Interviewer: We start with a 75-residue minibinder against a GrpB family protein from the Terrabacteria group.

The target sequence is: MKNKRKVEVIDYQSDWKKKFEDEAEILREILKDIIVDIHHIGSTAIPNIKAKPIIDILIEVKEIDKVDQFNDKLIQQGYIPLGENGIPNRRFFIKGDDINRTHHVHIFQTGNPEIARHIRFRDYLINHPDEAKAYSDLKDELAKKYPYNIEEYIKGKDHFIKEIDQKATKER

The starting binder is: QKPYSELNPGERLERYEEEMVEARGYVDEGLYRSALRLLAKMKLHLPEFAPQVGRLIEETFDKDDELVLARTNPR

The predicted pose of the binder on its target:
């Protein structure tokens, strides 16, 4: 109980786009030799929905194995390299301290299906405001129901996320 | 404080021991991100101690529920 963080879901913040853009500029410079593209993903990339205030960044690179040589520079920028952290062929990084967690970075090689899946999920909800609102309301409800149980909060979203993934794949 | 690259083997062992105490202190206080930041730096710059550092990294991951849950499907 003492070490459980509160699940905080907040109203959409218009400065999330700028926070992404500022960090993306830094990451693009660090990874310039291998980067293909960089995207704002996750709930903070979808206007007018509630989200945990963590900026999710997806980076496409030419060769995933070459990311590791940049770990020193990323550490100097405040990132913690976490390797694959359970998703094969990903490089995962977190930024922030124990009080203020600010960014998650997910790096994938060109052709990895996770790239298209994250982008389609974001774009689908941007283009379907009624379903984006339903997702926002679900997250708000789950955060209130499970304020100190991040596992149940995440599990409560799984069905909705899977349905959106399927719809986004069919819509293209 | 001396850069890791300028330390002789004895100084590297001493630095490793000091920083492991510091990292374990962070873990005991529930400051898992602070612990992981220090441990990541140690693994990069003191690779001769990578197995010991790596073991504490994994133990610390297992204590941060957000990181454990991000391990499989972070969406």
């Amino acid at each position: 109980m003492k070490n459980k963080r509160k699940v905080e879901v907040i109203d959409y913040q218009s400065d999330w786009k700028k926070k992404f853009e500022d960090e993306a500029e830094i990451l693009r410079e660090i990874l310039k030799d291998i980067i293909v593209d960089i995207h704002h993903i996750g709930s903070t990339a979808i206007p007018n929905i509630k989200a945990k205030p963590i900026i999710d960044i997806l980076i496409e690179v030419k060769e995933i194995d070459k990311v590791d040589q940049f770990n020193d520079k990323l550490i100097q920028q405040g990132y913690i390299p976490l390797g694959e952290n359970g998703i094969p062929n990903r490089r995962f990084f977190i930024k922030g301290d124990d009080i203020n967690r600010t960014h998650h970075v997910h790096i994938f090689q060109t052709g990895n299906p996770e790239i298209a899946r994250h982008i389609r999920f974001r774009d689908y909800l941007i283009n379907h405001p009624d379903e984006a609102k339903a997702y926002s309301d679900l997250k708000d409800e789950l955060a209130k129901k499970y304020p100190y149980n991040i596992e149940e909060y995440i599990k409560g979203k799984d069905h909705f996320i899977k349905e959106i993934d399927q719809k986004a794949t069919k819509e293209r | 404080q001396k850069p890791y690259s300028e330390l002789n083997p004895g100084e590297r062992l001493e630095r490793y021991e000091e920083e492991m105490v510091e990292a374990r202190g962070y873990v005991d206080e529930g400051l898992y991100r602070s612990a992981l930041r220090l441990l990541a730096k140690m693994k990069l710059h003191l690779p001769e101690f990578a197995p010991q550092v790596g073991r504490l990294i994994e133990e610390t991951f297992d204590k941060d529920d957000e990181l454990v849950l991000a391990r499989t499907n972070p969406r």

How does it sit?

Designer: Every effect I describe, like every structure, is computed rather than measured. Binder residues 31 to 34, leading into helix 2, gather around target D98, and that helix continues across target I80, I75 and D72. Binder D64 and E66 pair with target R101, helix 4 lies against target F92, I94 and I150, and the tail reaches target F121 and I161.

Interviewer: The first round is Y32G. Binder Y32 hydrogen-bonds through its backbone to target D98. Is this a downgrade?

Designer: No, it is predicted to be a lateral move, so the start remains the incumbent, our best design so far. Glycine keeps the bond, which needs no side chain.

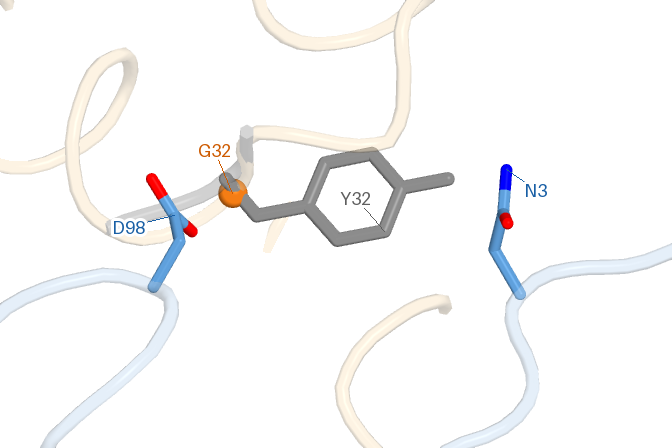
Y32G beside target N3 and D98, with the old side chain gray, the new one orange and target residues blue. Only one of the repeated predictions is pictured each time, with dashes for its possible hydrogen bonds; the text counts only contacts that most of the models share.

Interviewer: Binder E66 forms salt bridges with target K52 and R101. What is the net effect of E66Y?

Designer: A predicted loss in binding, so E66 stays. The variant cannot be placed reliably, leaving its contacts unknown. A bulky, neutral ring is probably a poor substitute for a carboxylate between two positive charges.

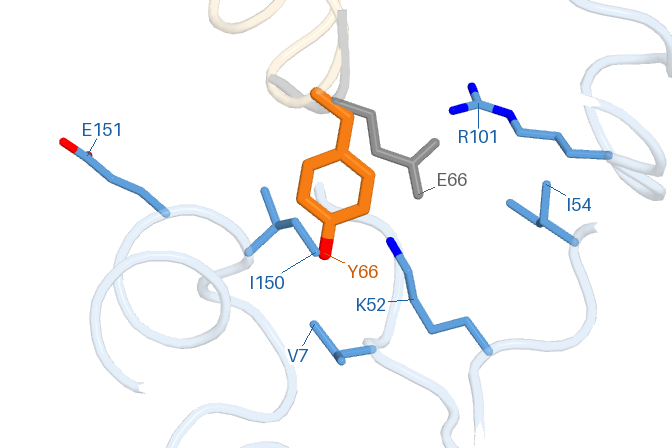
E66Y laid onto the earlier design's pose, near target K52, I54 and R101.

Interviewer: Binder S34 hydrogen-bonds to target D98 through both backbone and side chain, and binder D64 pairs with target R101. Do S34Y and D64Q together undermine the incumbent?

Designer: Yes, predicted binding weakens, and both are dropped. No dependable pose emerges. Losing the small hydroxyl donor or the negative charge could be responsible, but I cannot separate them.

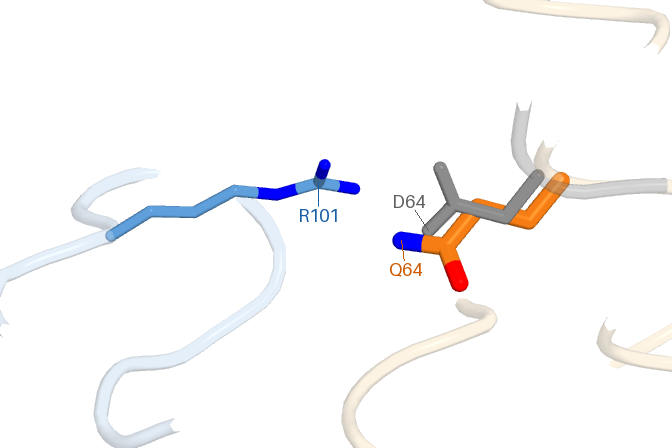
D64Q laid onto the earlier design's pose, with target R101.

Interviewer: Binder L69 rests against target I150, E151 and I154. Would L69E be a step backward?

Designer: No, a predicted step forward, and it becomes the incumbent. Glutamate still touches both isoleucines and adds salt bridges to target K52 and K157, although binder E66 loses its bridge to that K52. The site seems to suit a carbon stem ending in a negative charge.

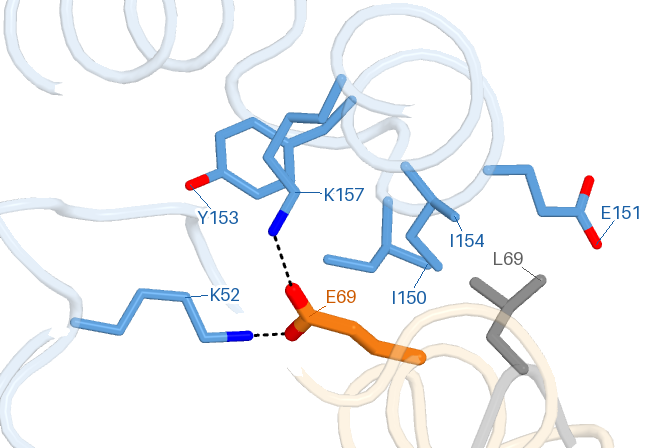
L69E among target K52, I150, E151, I154 and K157.

Interviewer: Binder L31, in a loop, touches target D98. What happens to affinity with L31K?

Designer: Predicted affinity holds steady, so L31 stays. Lysine lies against the same aspartate without forming a salt bridge, which may be why its charge adds nothing.

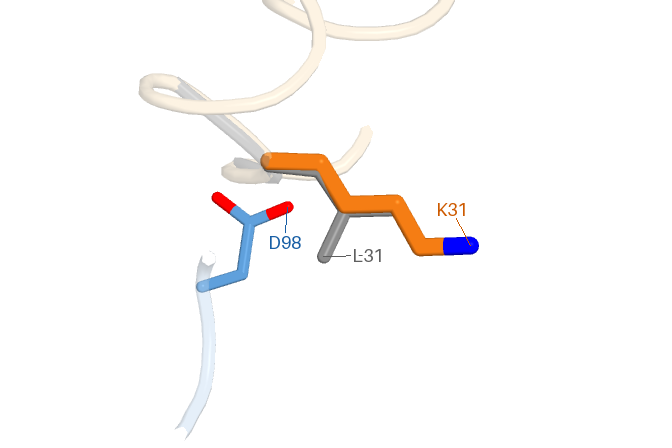
L31K beside target D98.

Interviewer: Back to binder Y32 and its backbone bond to target D98. Should Y32F count as a downgrade?

Designer: No, the prediction is about level, and tyrosine stays. The bond persists, as it does with glycine, suggesting that neither hydroxyl nor ring matters much here.

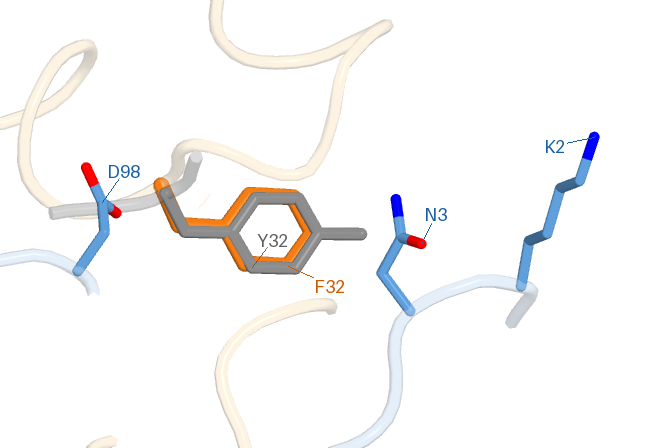
Y32F with target K2, N3 and D98.

Interviewer: Binder F61, in helix 3, touches target L82. Binder L67 contacts target L82, F92 and I94, and its backbone bonds to target N85. What do F61S and L67F do on balance?

Designer: They have no net effect on predicted binding, and neither is kept. Serine only grazes target L82, while the new phenylalanine retains just the L82 contact and the backbone bond. The contacts don't explain why less packing costs nothing.

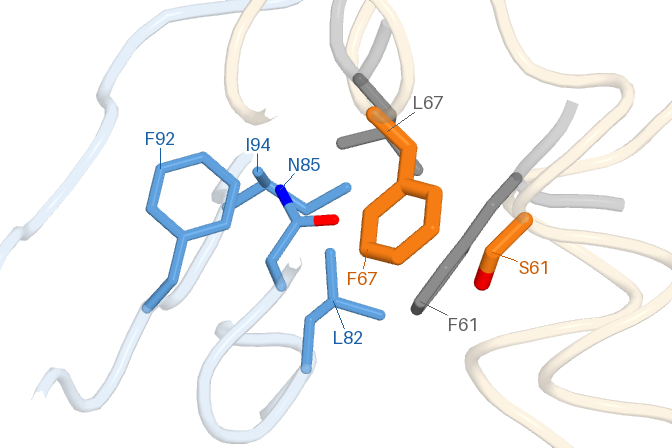
L67F and F61S with target L82, N85, F92 and I94.

Interviewer: Binder D65, at the start of helix 4, now leans on target I150. Does D65P undermine that?

Designer: No, it builds on the incumbent in the prediction and is carried forward. Proline keeps that contact, though binder D64 loses its bridge to target R101. Proline often suits a helix's first turn, so it may help by steadying the backbone.

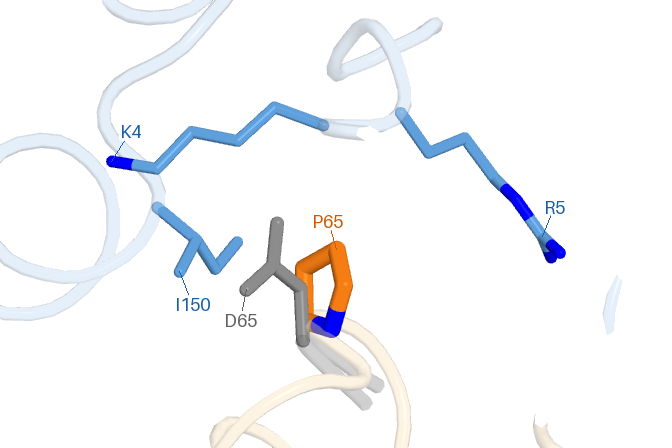
D65P near target K4, R5 and I150.

Interviewer: Binder R33 contacts target I94, D97 and D98, close to the positive target residues R5 and R101. Binder K-shaped or not, its R71 touches target G86. Would R33T with R71K set us back?

Designer: No, modelled binding improves, and both join the incumbent. Threonine keeps a backbone bond to target D98 and adds hydrogen bonds to target R101 and the backbone of target D97. Lysine meets target N85, and binder D64 regains its bridge. Relief of charge repulsion is plausible, but neither mutation is tested alone.

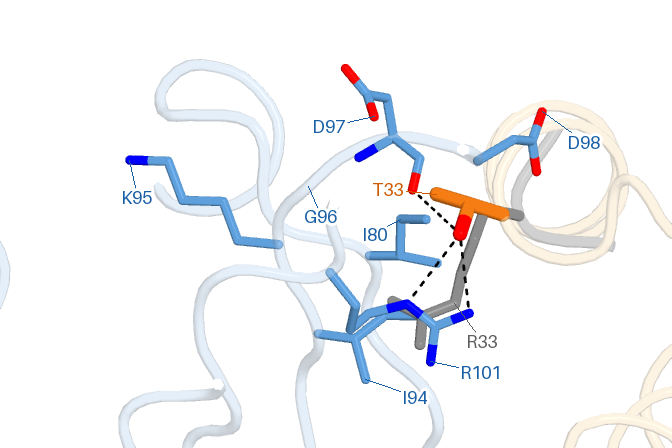
R33T among target I94, D97, D98 and R101.

Interviewer: Binder F61 now lies against target L82 and N85. How does affinity respond to F61I?

Designer: It is predicted to rise, so isoleucine is adopted. Of the two contacts it keeps only N85, while binder L67 regains target I94. Perhaps the smaller side chain lets its neighbours settle better.

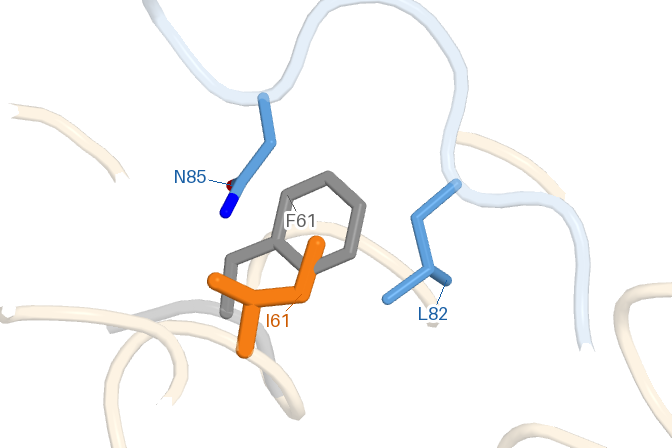
F61I beside target L82 and N85.

Interviewer: Binder L31 touches target D98. Binder R37 rests on target I80 and hydrogen-bonds to the backbones of target G78 and G96. Is L31M with R37H a downgrade?

Designer: No, it is computed as a sideways move, and the incumbent stands. Methionine keeps leucine's contact, and histidine touches target G78 and I80 without the hydrogen bonds. Those bonds may be dispensable, unless methionine compensates.

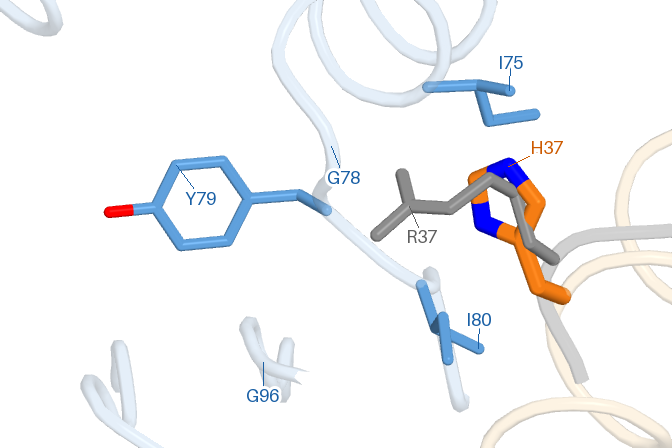
R37H with target G78, I80 and G96.

Interviewer: Binder I61 touches target N85. What is the net result of I61H?

Designer: A large loss in predicted binding, so isoleucine stays. Histidine hydrogen-bonds to target N85, but binder L67 and K71 both lose their hold on that residue. The polar ring may fit awkwardly, though the contacts hardly explain so large a drop.

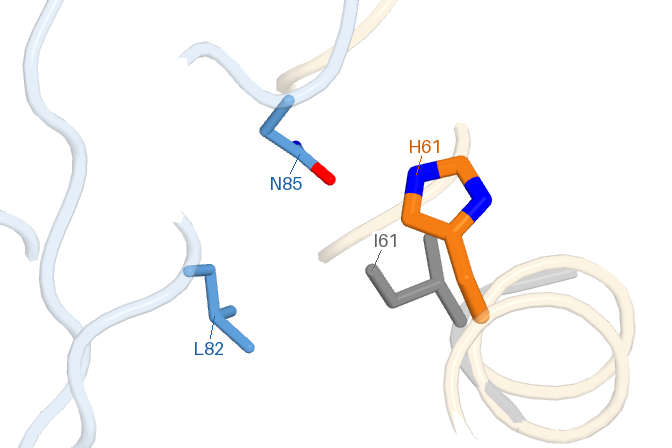
I61H beside target L82 and N85.

Interviewer: Binder E29, in helix 1, has no steady target contact. Does E29D undermine anything?

Designer: No, it keeps pace in the prediction and is not adopted. Aspartate merely brushes target K2, probably too peripheral a contact to matter.

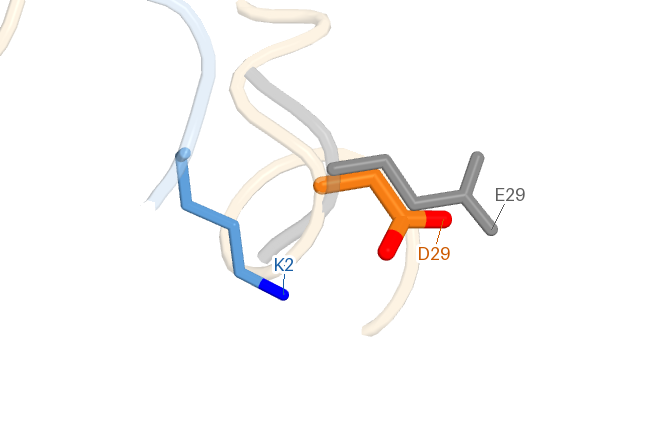
E29D near target K2.

Interviewer: Would reversing that unengaged glutamate's charge, with E29K, be a step backward?

Designer: No, in predicted terms it is more like standing still, and E29 remains. Lysine scarcely reaches target N3. Charge here seems to matter little.

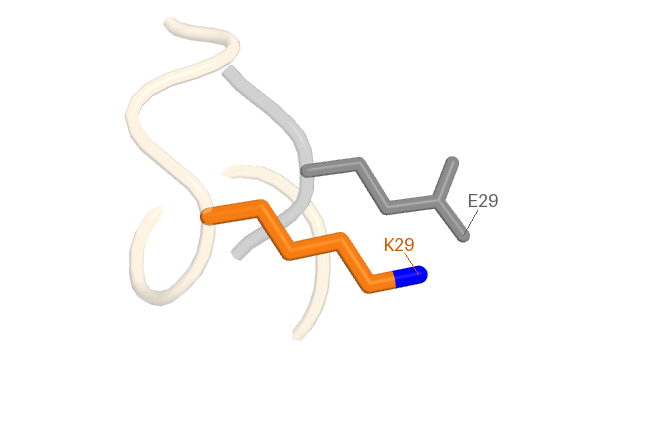
E29K, with no target residue close enough to be drawn.

Interviewer: In the tail, binder P74 now touches target H118, and the backbone of binder R75 bonds to target S43. What happens to affinity with P74S and R75Q?

Designer: Predicted affinity rises, and both are carried forward. Serine meets target I161, glutamine's backbone bonds to target Y135, and binder E66 recovers its bridge to target K52. A more flexible, less positive tail may settle better near target R117, but the credit belongs to the pair.

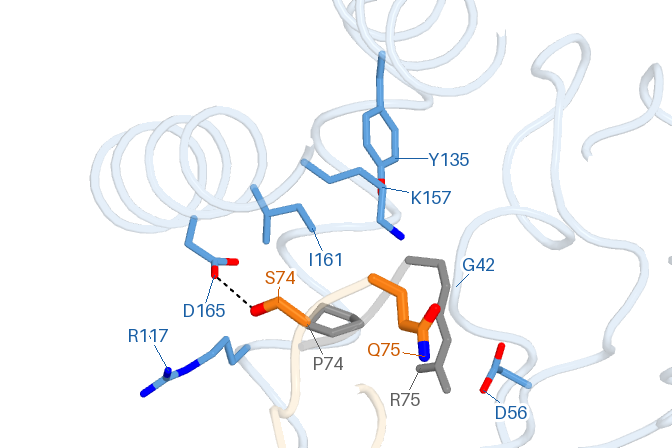
R75Q and P74S with target R117, Y135, K157 and I161.

Interviewer: Binder L36 covers target I80 and L82, while binder E66 bridges target K52 and R101 and touches H104. Is L36I with E66D a downgrade?

Designer: Yes, a predicted downgrade, and neither is kept. Isoleucine loses target L82, and aspartate pairs with target R5 and K52, giving up R101. Shorter reach at either position could be the cause.

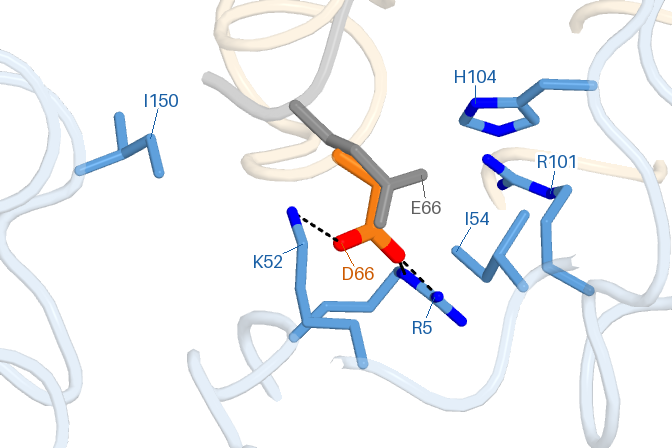
E66D among target R5, K52, I54, R101 and H104.

Interviewer: Binder I61 by now only skims target L82 and N85. What is the net effect of I61Q?

Designer: None in predicted binding, so isoleucine stays. Glutamine hydrogen-bonds to target N85 and the backbone of target L82, while binder L67 loses target I94. The gains and losses may cancel. Set beside histidine, this suggests that shape matters more than polarity here.

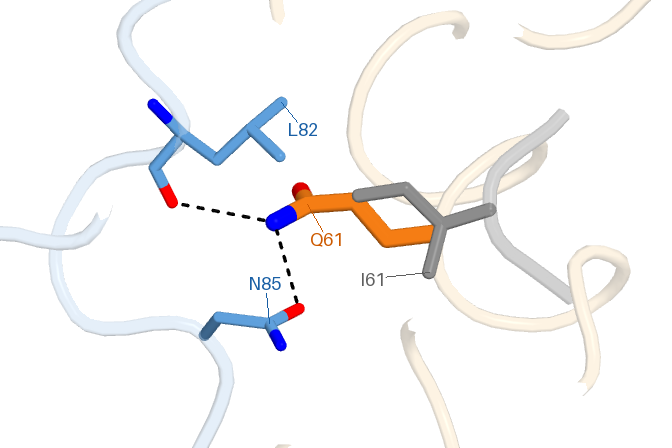
I61Q beside target L82 and N85.

Interviewer: Binder N73, in the tail, hydrogen-bonds to target E114. Does N73T undermine the incumbent?

Designer: No, it is expected to bind about as well, and N73 remains. Threonine lies against target I87 and E114 and bonds to target R117, apparently an even exchange.

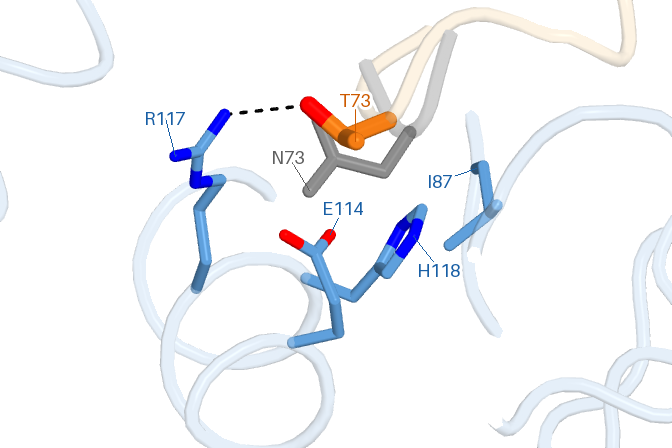
N73T with target I87, E114, R117 and H118.

Interviewer: Which design comes out best overall?

Designer: The one carrying R33T, F61I, D65P, L69E, R71K, P74S and R75Q. It is predicted to bind far better than the start, and its interface is modelled with confidence.

Its sequence is: QKPYSELNPGERLERYEEEMVEARGYVDEGLYTSALRLLAKMKLHLPEFAPQVGRLIEETIDKDPELVEAKTNSQ

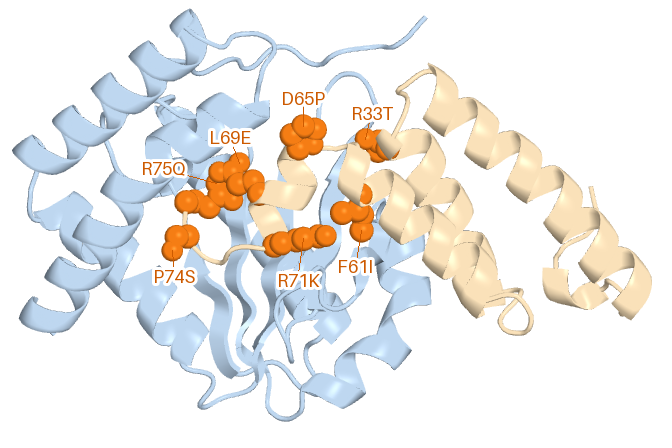
The whole final complex, with the target pale blue, the binder pale orange and side chains that differ from the start as orange spheres.

Interviewer: What does this target want from a binder?

Designer: The predictions favor acidic side chains facing target K52, R101 and K157, supplied by binder D64, E66 and E69. Single mutations support both glutamates, as well as proline at binder position 65, where helix 4 begins. Around target D97 and D98, the favored design has small hydroxyl side chains, binder T33 and S34, although that evidence comes from paired mutations.

Binder L36 and L67 cover the hydrophobic patch of target I80, L82 and I94. At nearby binder position 61, the predictions favor isoleucine or glutamine over the rings tried. They also prefer serine and glutamine together at the end of the tail, while binder positions 29, 31, 32 and 73 tolerate the substitutions made.

They argue most strongly against histidine at binder position 61. They also disfavor tyrosine at 66, S34Y combined with D64Q, and L36I combined with E66D. Each of those three variants removes or shortens an acidic side chain that pairs with target R101.